Fitting a minibinder to a DUF1508 domain-containing protein

How can a binder cover a surface that mixes greasy patches with charge? This site, on a DUF1508 domain-containing protein from Streptomycetaceae, sets the alanines and a leucine of a helix among glutamates, with arginines on nearby loops. Burying nonpolar surface is favorable, but burying a charge without a partner is costly.

The target sequence: MGDVLVGRGRCSAAQVGDGLYGWRLKALNGRVVGVSVPCYRTEEAALTACQALCLEGAVAIAEHARIAHVHQGVGWVWTVSLTAGRPLARSPRAYERYGTCRKSLGSFVALLEEVAA

The starting binder, an 82-residue minibinder: SPEEQEEEKIQAEILVVDMEIFVRHAQGAQKAGKIRKLRFYVKGMLNLIKVMNTDHATEDTKRRYKIVLKKYREFKKYLAKQ

Modelled complex:
């Protein structure tokens, strides 16, 4: 399944298990700026979920984002939860510094800003 | 297993949230007369409906999904006349 353009980014699907898929949101230069937390049964469902999140838009995403230090010393991560207690997206990695994690969230949000047109 | 059932419950909830996003945008596109966008949003709904499993969904999720399905069918009927 090919990448799907969303604003200034691209949704792509990746297999994360046997018959299970996640999405990645990539900048146009290929850098991954966010990933799904849930798994999906098909590439198509993963891509569609990424598109839905992007359509919800930068304001909603910023409003529902959290930055937290992950238990057991992994580092700082951000998550986005549109449903209480159920993360839909997360940072592609953990970061040593809070400021770097916040910047990462900003990059994710910036890719969403042009979807509403 | 209980783990698989919990996973299906969570999946169903997440899919309904995604479907509801497409419904809201479809409603906007319909009001604005933007038919190409409306078709895109209706396709998004279909893609998620195809993988929906309500066997272990909460009653809240089942109720919301029925509403999504009703709206999906209404959008398809509207589009058939365009």
């Amino acid at each position: 399944m090919g990448d799907v353009l969303v604003g200034r980014g691209r949704c792509s699907a990746a297999q994360v298990g046997d018959g299970l898929y996640g999405w990645r949101l990539k900048a146009l230069n290929g850098r991954v700026v966010g990933v799904s937390v849930p798994c999906y049964r098909t590439e198509e469902a993963a891509l569609t979920a990424c598109q839905a999140l992007c359509l919800e838009g930068a304001v909603a995403i910023a409003e529902h984002a959290r930055i937290a230090h992950v238990h057991q010393g992994v580092g700082w991560v951000w998550t986005v939860s549109l449903t209480a207690g159920r993360p839909l997206a997360r940072s592609p990695r953990a970061y040593e510094r809070y400021g770097t994690c916040r910047k990462s969230l900003g990059s994710f949000v910036a890719l969403l800003e042009e979807v509403a047109a | 297993s209980p783990e698989e059932q919990e996973e299906e419950k969570i999946q169903a909830e997440i899919l309904v949230v995604d479907m509801e996003i497409f419904v809201r945008h479809a409603q906007g596109a319909q009001k604005a007369g933007k038919i190409r966008k409306l078709r895109f949003y209706v396709k998004g709904m279909l893609n998620l409906i195809k993988v929906m499993n309500t066997d272990h969904a909460t009653e809240d999720t089942k109720r919301r999904y029925k509403i999504v399905l009703k709206k999906y069918r209404e959008f398809k009927k509207y589009l058939a006349k365009q």

All structures and binding changes here are computational predictions, unconfirmed by measurement. Residues belong to the binder unless marked as the target's. Each mutant is made from the running best, initially the starting binder.

1. Q: Is the E8R, E13K, I21R mutant predicted to bind more tightly than the running best? A: No, far less tightly, so it is set aside. On the first helix, E8 and E13 form salt bridges with target R41 and R86, while I21 rests against target A52 and E56. The mutant has no reliable modelled pose. Positive charges facing arginines could repel, and R21 could crowd a nonpolar contact, but these effects cannot be separated.

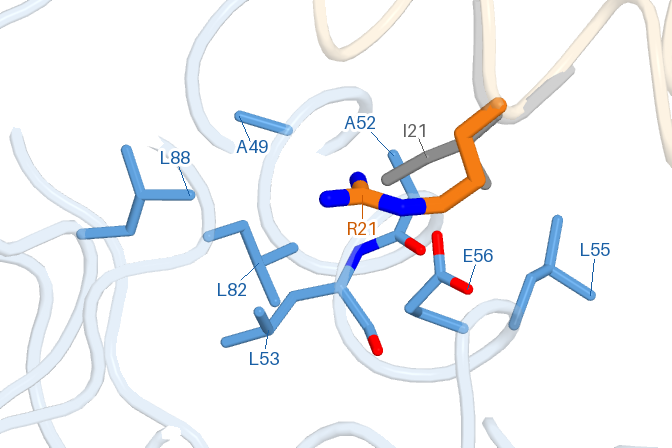
I21R near target A52, L55 and E56, overlaid on the earlier design's pose, with the old side chain gray, the new one orange and target residues blue. The close-ups each come from a single predicted structure, whose polar contacts are dashed; a bond that most other predictions lack is treated as absent in the text.

2. Q: Do I10R and L48K help or harm predicted binding? A: They harm it greatly and are dropped. I10 lies against target R86, and L48, on the second helix, covers target A45 and T48. The mutant cannot be placed with confidence. Plausibly, R10 meets a like charge, or K48 brings an unpaired charge onto a largely nonpolar patch.

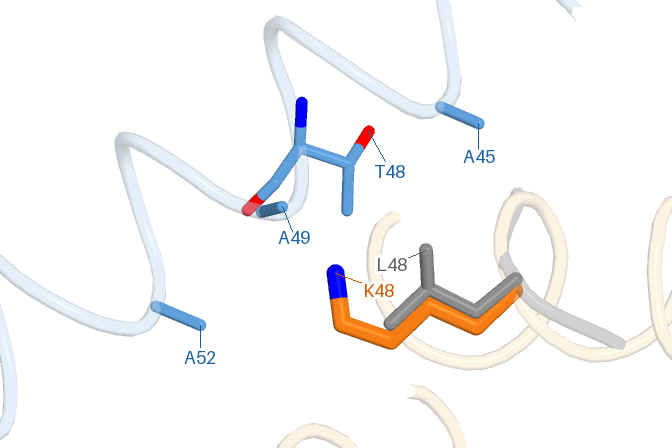
L48K near target A45, T48 and A49, overlaid on the earlier design's pose.

3. Q: Do I10V and Q11M improve the modelled interface? A: Yes, predicted binding improves greatly, and this becomes the running best. V10 keeps the contact with target R86. Position 11 trades a hydrogen bond to the backbone of target C39 for contact with target Y40, and V51 now reaches target T42. Flexible, nonpolar methionine may suit the aromatic ring, though the gain belongs to the pair.

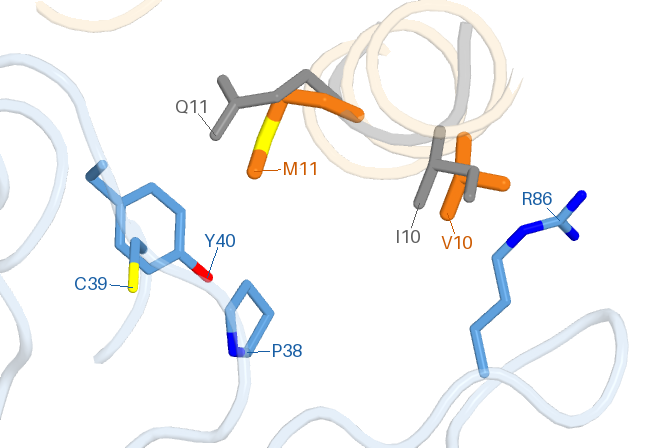
Q11M and I10V with target P38, C39, Y40 and R86.

4. Q: Are D18L and V51D expected to increase affinity? A: Yes, an increase is expected, and both are carried forward. On the first helix, D18 touches target A52, whereas L18 covers target A49 too, probably a better match for these methyl side chains. V51 sits against target R41, T42 and A45. D51 stays there and hydrogen-bonds to the backbone of target R41 and T42 and to the latter's side chain. M11 also reaches target P38. Either replacement could be responsible.

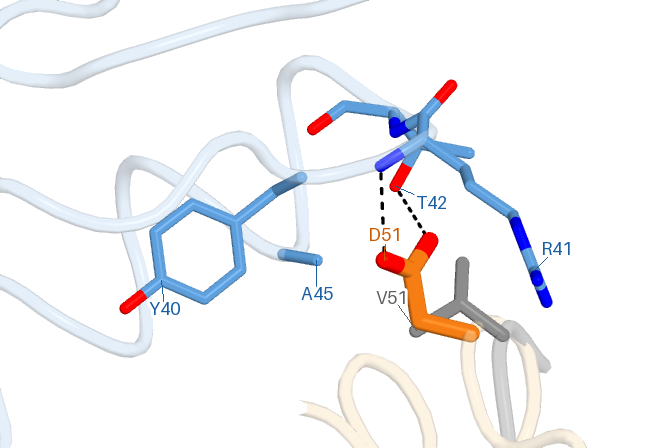
V51D with target Y40, R41, T42 and A45.

5. Q: Compared with the running best, does the M11I, D51E version have improved predicted binding? A: No, it is on a par and is not kept. I11 touches target P38 and Y40 as methionine does. The longer E51 still hydrogen-bonds to target R41 and T42, and reaches target Y40. Elsewhere, E13 settles against target R86, while I14 leaves target L88 and N47 leaves target E44. The similar chemistry seems to do a similar job.

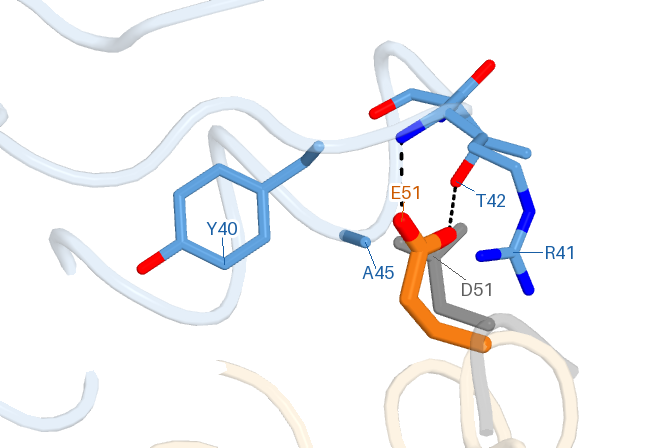
D51E with target Y40, R41, T42 and A45.

6. Q: With L15F and M52Q, would you predict a stronger or weaker binder? A: Neither; it is comparable, and the running best stands. F15 meets target Y40 just as leucine does, so a ring seems to add little. Loop position 52 makes no lasting target contact either way. E6 gains a salt bridge to target R86, while D51 loses its bond to the backbone of target T42.

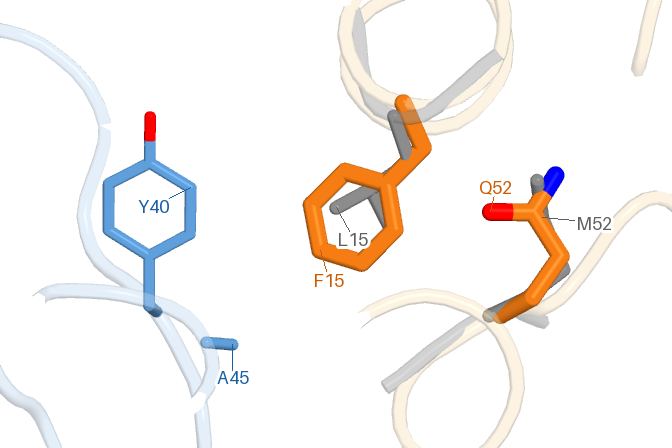
L15F and M52Q, with target Y40 and A45.

7. Q: Does the Y41W, N47Q mutant bind more tightly in the model? A: No, far less tightly, and it is discarded. Both positions lie on the second helix. W41 retains tyrosine's contact with target L55. N47 touches target E44 and T48 and hydrogen-bonds to the threonine, but Q47 keeps only the glutamate contact. The longer amide may miss its partner, although tryptophan's bulk could also matter.

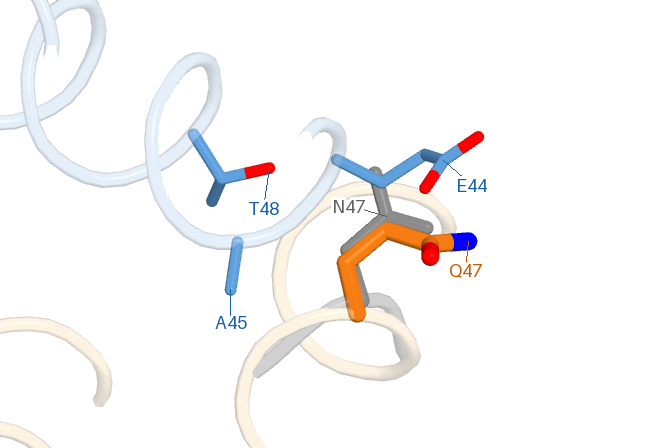
N47Q with target E44, A45 and T48.

8. Q: Do M11L and V17A help or harm in the prediction? A: Neither, really, so neither is kept. L11 holds target Y40 but lets go of target P38. On the first helix, the smaller A17 touches target L82 where valine touches target T83, and E13 leans against target R86. Both positions appear to tolerate modest nonpolar changes.

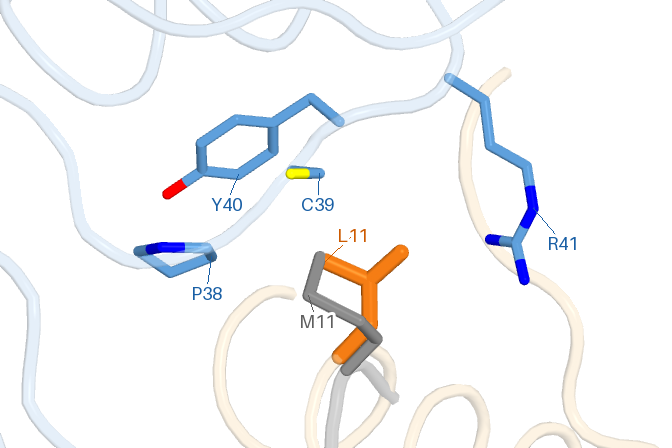
M11L with target P38, C39, Y40 and R41.

9. Q: Do I14E and L48T improve complementarity? A: No, predicted binding worsens sharply, and both are dropped. I14 nestles among target P38, R86 and L88. E14 forms a salt bridge with the arginine but loses the proline. T48 on the binder only grazes target T48, where leucine covers both it and target A45. E7 also pairs with target R86 as E13 stops doing so, while M11 leaves target P38 and L15 leaves target Y40. The new salt bridges apparently cannot repay the lost nonpolar contact.

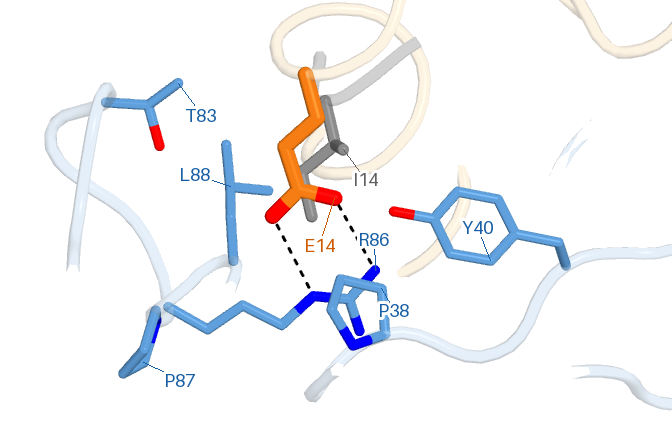
I14E with target P38, Y40, R86 and L88.

10. Q: Are V10I, L46E and E74Y expected to raise affinity? A: No; little change is expected, and the running best stays. I10 lies against target R86 as valine does. Positions 46 and 74, on the second and third helices, have no persistent target contact before or after. This hints that Q11M mattered more than I10V in mutant 3, without isolating it.

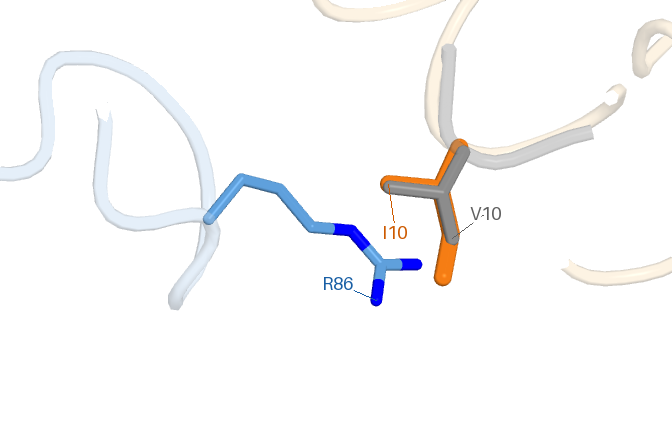
V10I beside target R86.

11. Q: Has modelled binding improved in the E6D, L18I version? A: No, it is about level, so this version is left behind. Shortening E6, early in the first helix, removes only a glancing contact with target R86. I18 keeps target A49 but loses target A52, suggesting that this nonpolar spot allows some variation in shape.

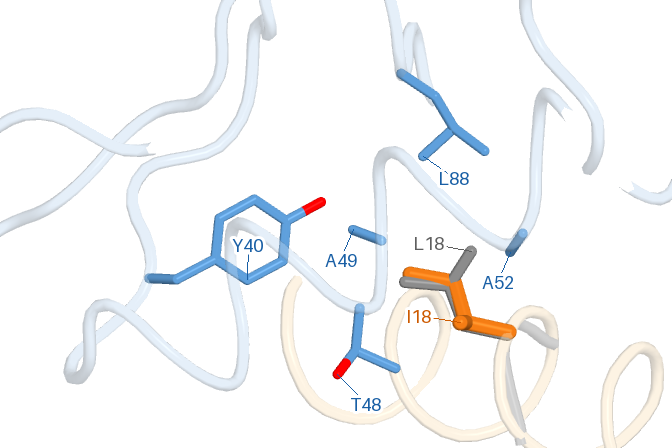
L18I with target T48, A49 and A52.

12. Q: Would V17E and G44S make a stronger or weaker predicted binder? A: Neither; it is much as before, and is not adopted. E17 replaces valine's nonpolar contact with target T83 by a hydrogen bond, perhaps an even trade. On the second helix, G44 brushes target T48, and serine merely adds a light touch on target Q51.

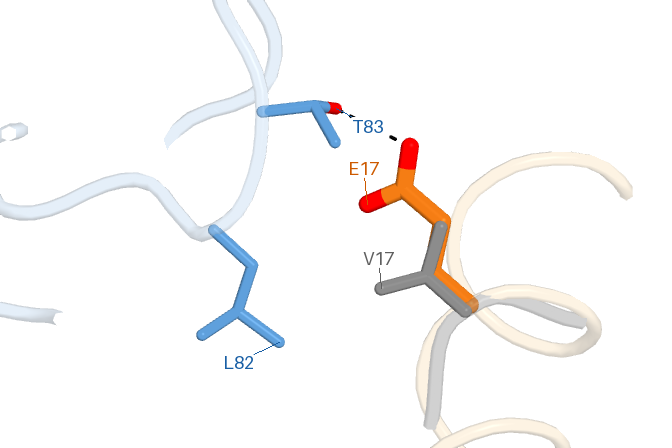
V17E with target L82 and T83.

13. Q: Is the E13D, L48F mutant computed to bind more tightly? A: No, about as tightly, leaving the running best in place. D13 keeps the salt bridge to target R86 but loses a hydrogen bond to target T83. F48 covers target T48 and A49 rather than A45 and T48, and L18 gains target Y40. Set beside the lysine and threonine mutants, this suggests position 48 prefers a sizeable hydrophobic side chain.

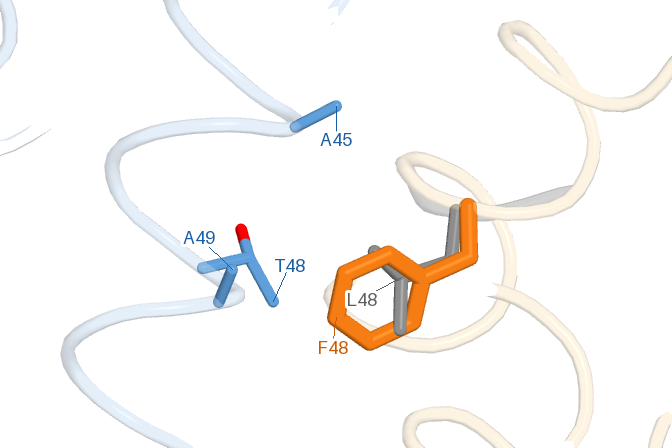
L48F with target A45, T48 and A49.

14. Q: Do M11Y, E13V and M52E help or harm modelled binding? A: Neither, really, and none is retained. Y11 keeps target Y40, gives up target P38, and reaches target R41, hydrogen-bonding to its backbone. V13 loses the bonds to target T83 and R86, only skimming the arginine. Position 52 still has no steady partner, and D51 loses its bonds to target T42. Either gains offset losses, or these polar contacts count for little.

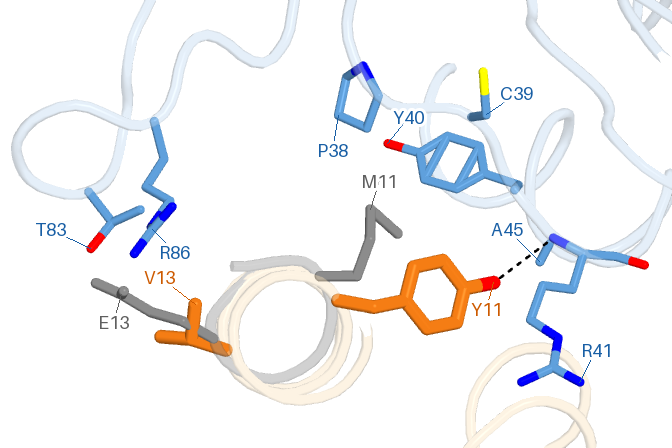
M11Y and E13V with target P38, Y40, R41, T83 and R86.

15. Q: Do M19L, K34E and D51V improve the fit to the target? A: Yes, predicted binding improves, making this the running best. V51 gives up aspartate's hydrogen bonds and sits against target R41, T42 and A45. Position 19 on the first helix and loop position 34 make no regular target contact before or after. K37 gains target V4, while M11 loses target P38. The contacts do not clearly explain the gain, but valine's return suggests that D18L drove the improvement in mutant 4.

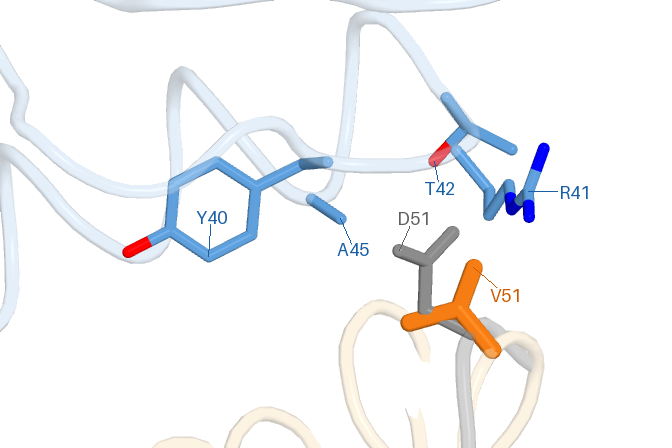
D51V with target Y40, R41, T42 and A45.

16. Q: Is affinity expected to rise with F22E, R24L and N47D? A: No; a large decrease is expected, and all are rejected. On the first helix, F22 spans target T48, Q51, A52 and L55, and R24 pairs with target E56. N47 hydrogen-bonds to target T48 beside target E44. No trustworthy pose emerges for the mutant. Exchanging a ring for a charge, removing a salt bridge and placing an acid near a glutamate could each contribute.

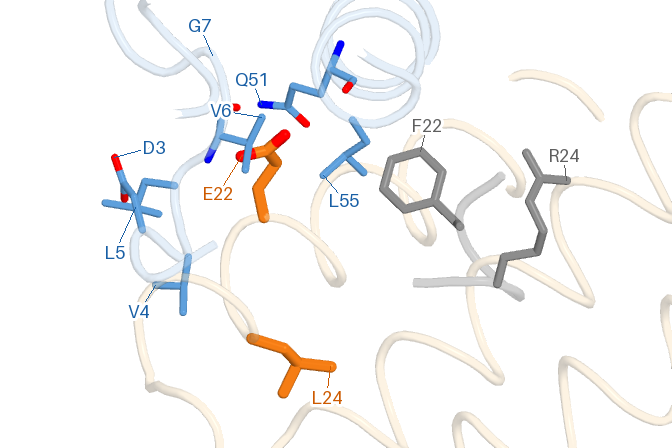
F22E and R24L with target V4, L5, Q51 and L55, overlaid on the earlier design's pose.

17. Q: Against the running best, does the G44S, L46G version show improved predicted binding? A: No, it is on a par and is not taken up. S44 grazes target T48 as glycine does, and position 46 still has no stable target contact. F40 loses target L5 and Q51, and N47 no longer rests against target T48, with little apparent cost.

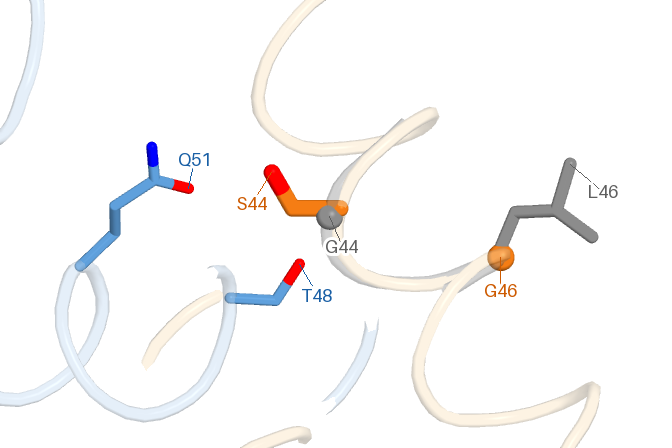
G44S and L46G, with target T48 and Q51.

The overall best is mutant 15, which differs from the start by I10V, Q11M, D18L, M19L and K34E. It is predicted to bind far better than the starting binder, with a confidently modelled interface.

Its sequence: SPEEQEEEKVMAEILVVLLEIFVRHAQGAQKAGEIRKLRFYVKGMLNLIKVMNTDHATEDTKRRYKIVLKKYREFKKYLAKQ

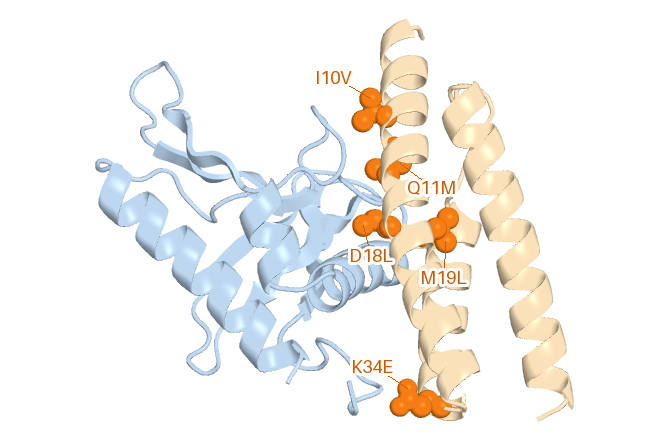
The whole final complex, with the target pale blue, the binder pale orange and side chains that differ from the start as orange spheres.

What does this target want? The predictions favor broad nonpolar coverage from two helices. Along the target's helix, that means leucine or isoleucine at 18, I21, F22, and leucine or phenylalanine at 48, with H25 and Y41 against target L55. Toward the target's loops, they favor I14 between target P38 and L88, hydrophobic or aromatic residues at 11 and 15 against target Y40, and valine or isoleucine at 10. F40 covers target V4, L5 and V6. Position 51 accepts valine or an acid, with valine in the best design.

Among polar contacts, the predictions favor keeping N47 bonded to target T48 and R24 paired with target E56, while the salt bridge from E13 to target R86 appears less essential. They disfavor positive charges facing the target's arginines, charges at 14, 21, 22 or 48, and a small polar residue at 48. Because replacements always came in groups, each of these preferences is an inference.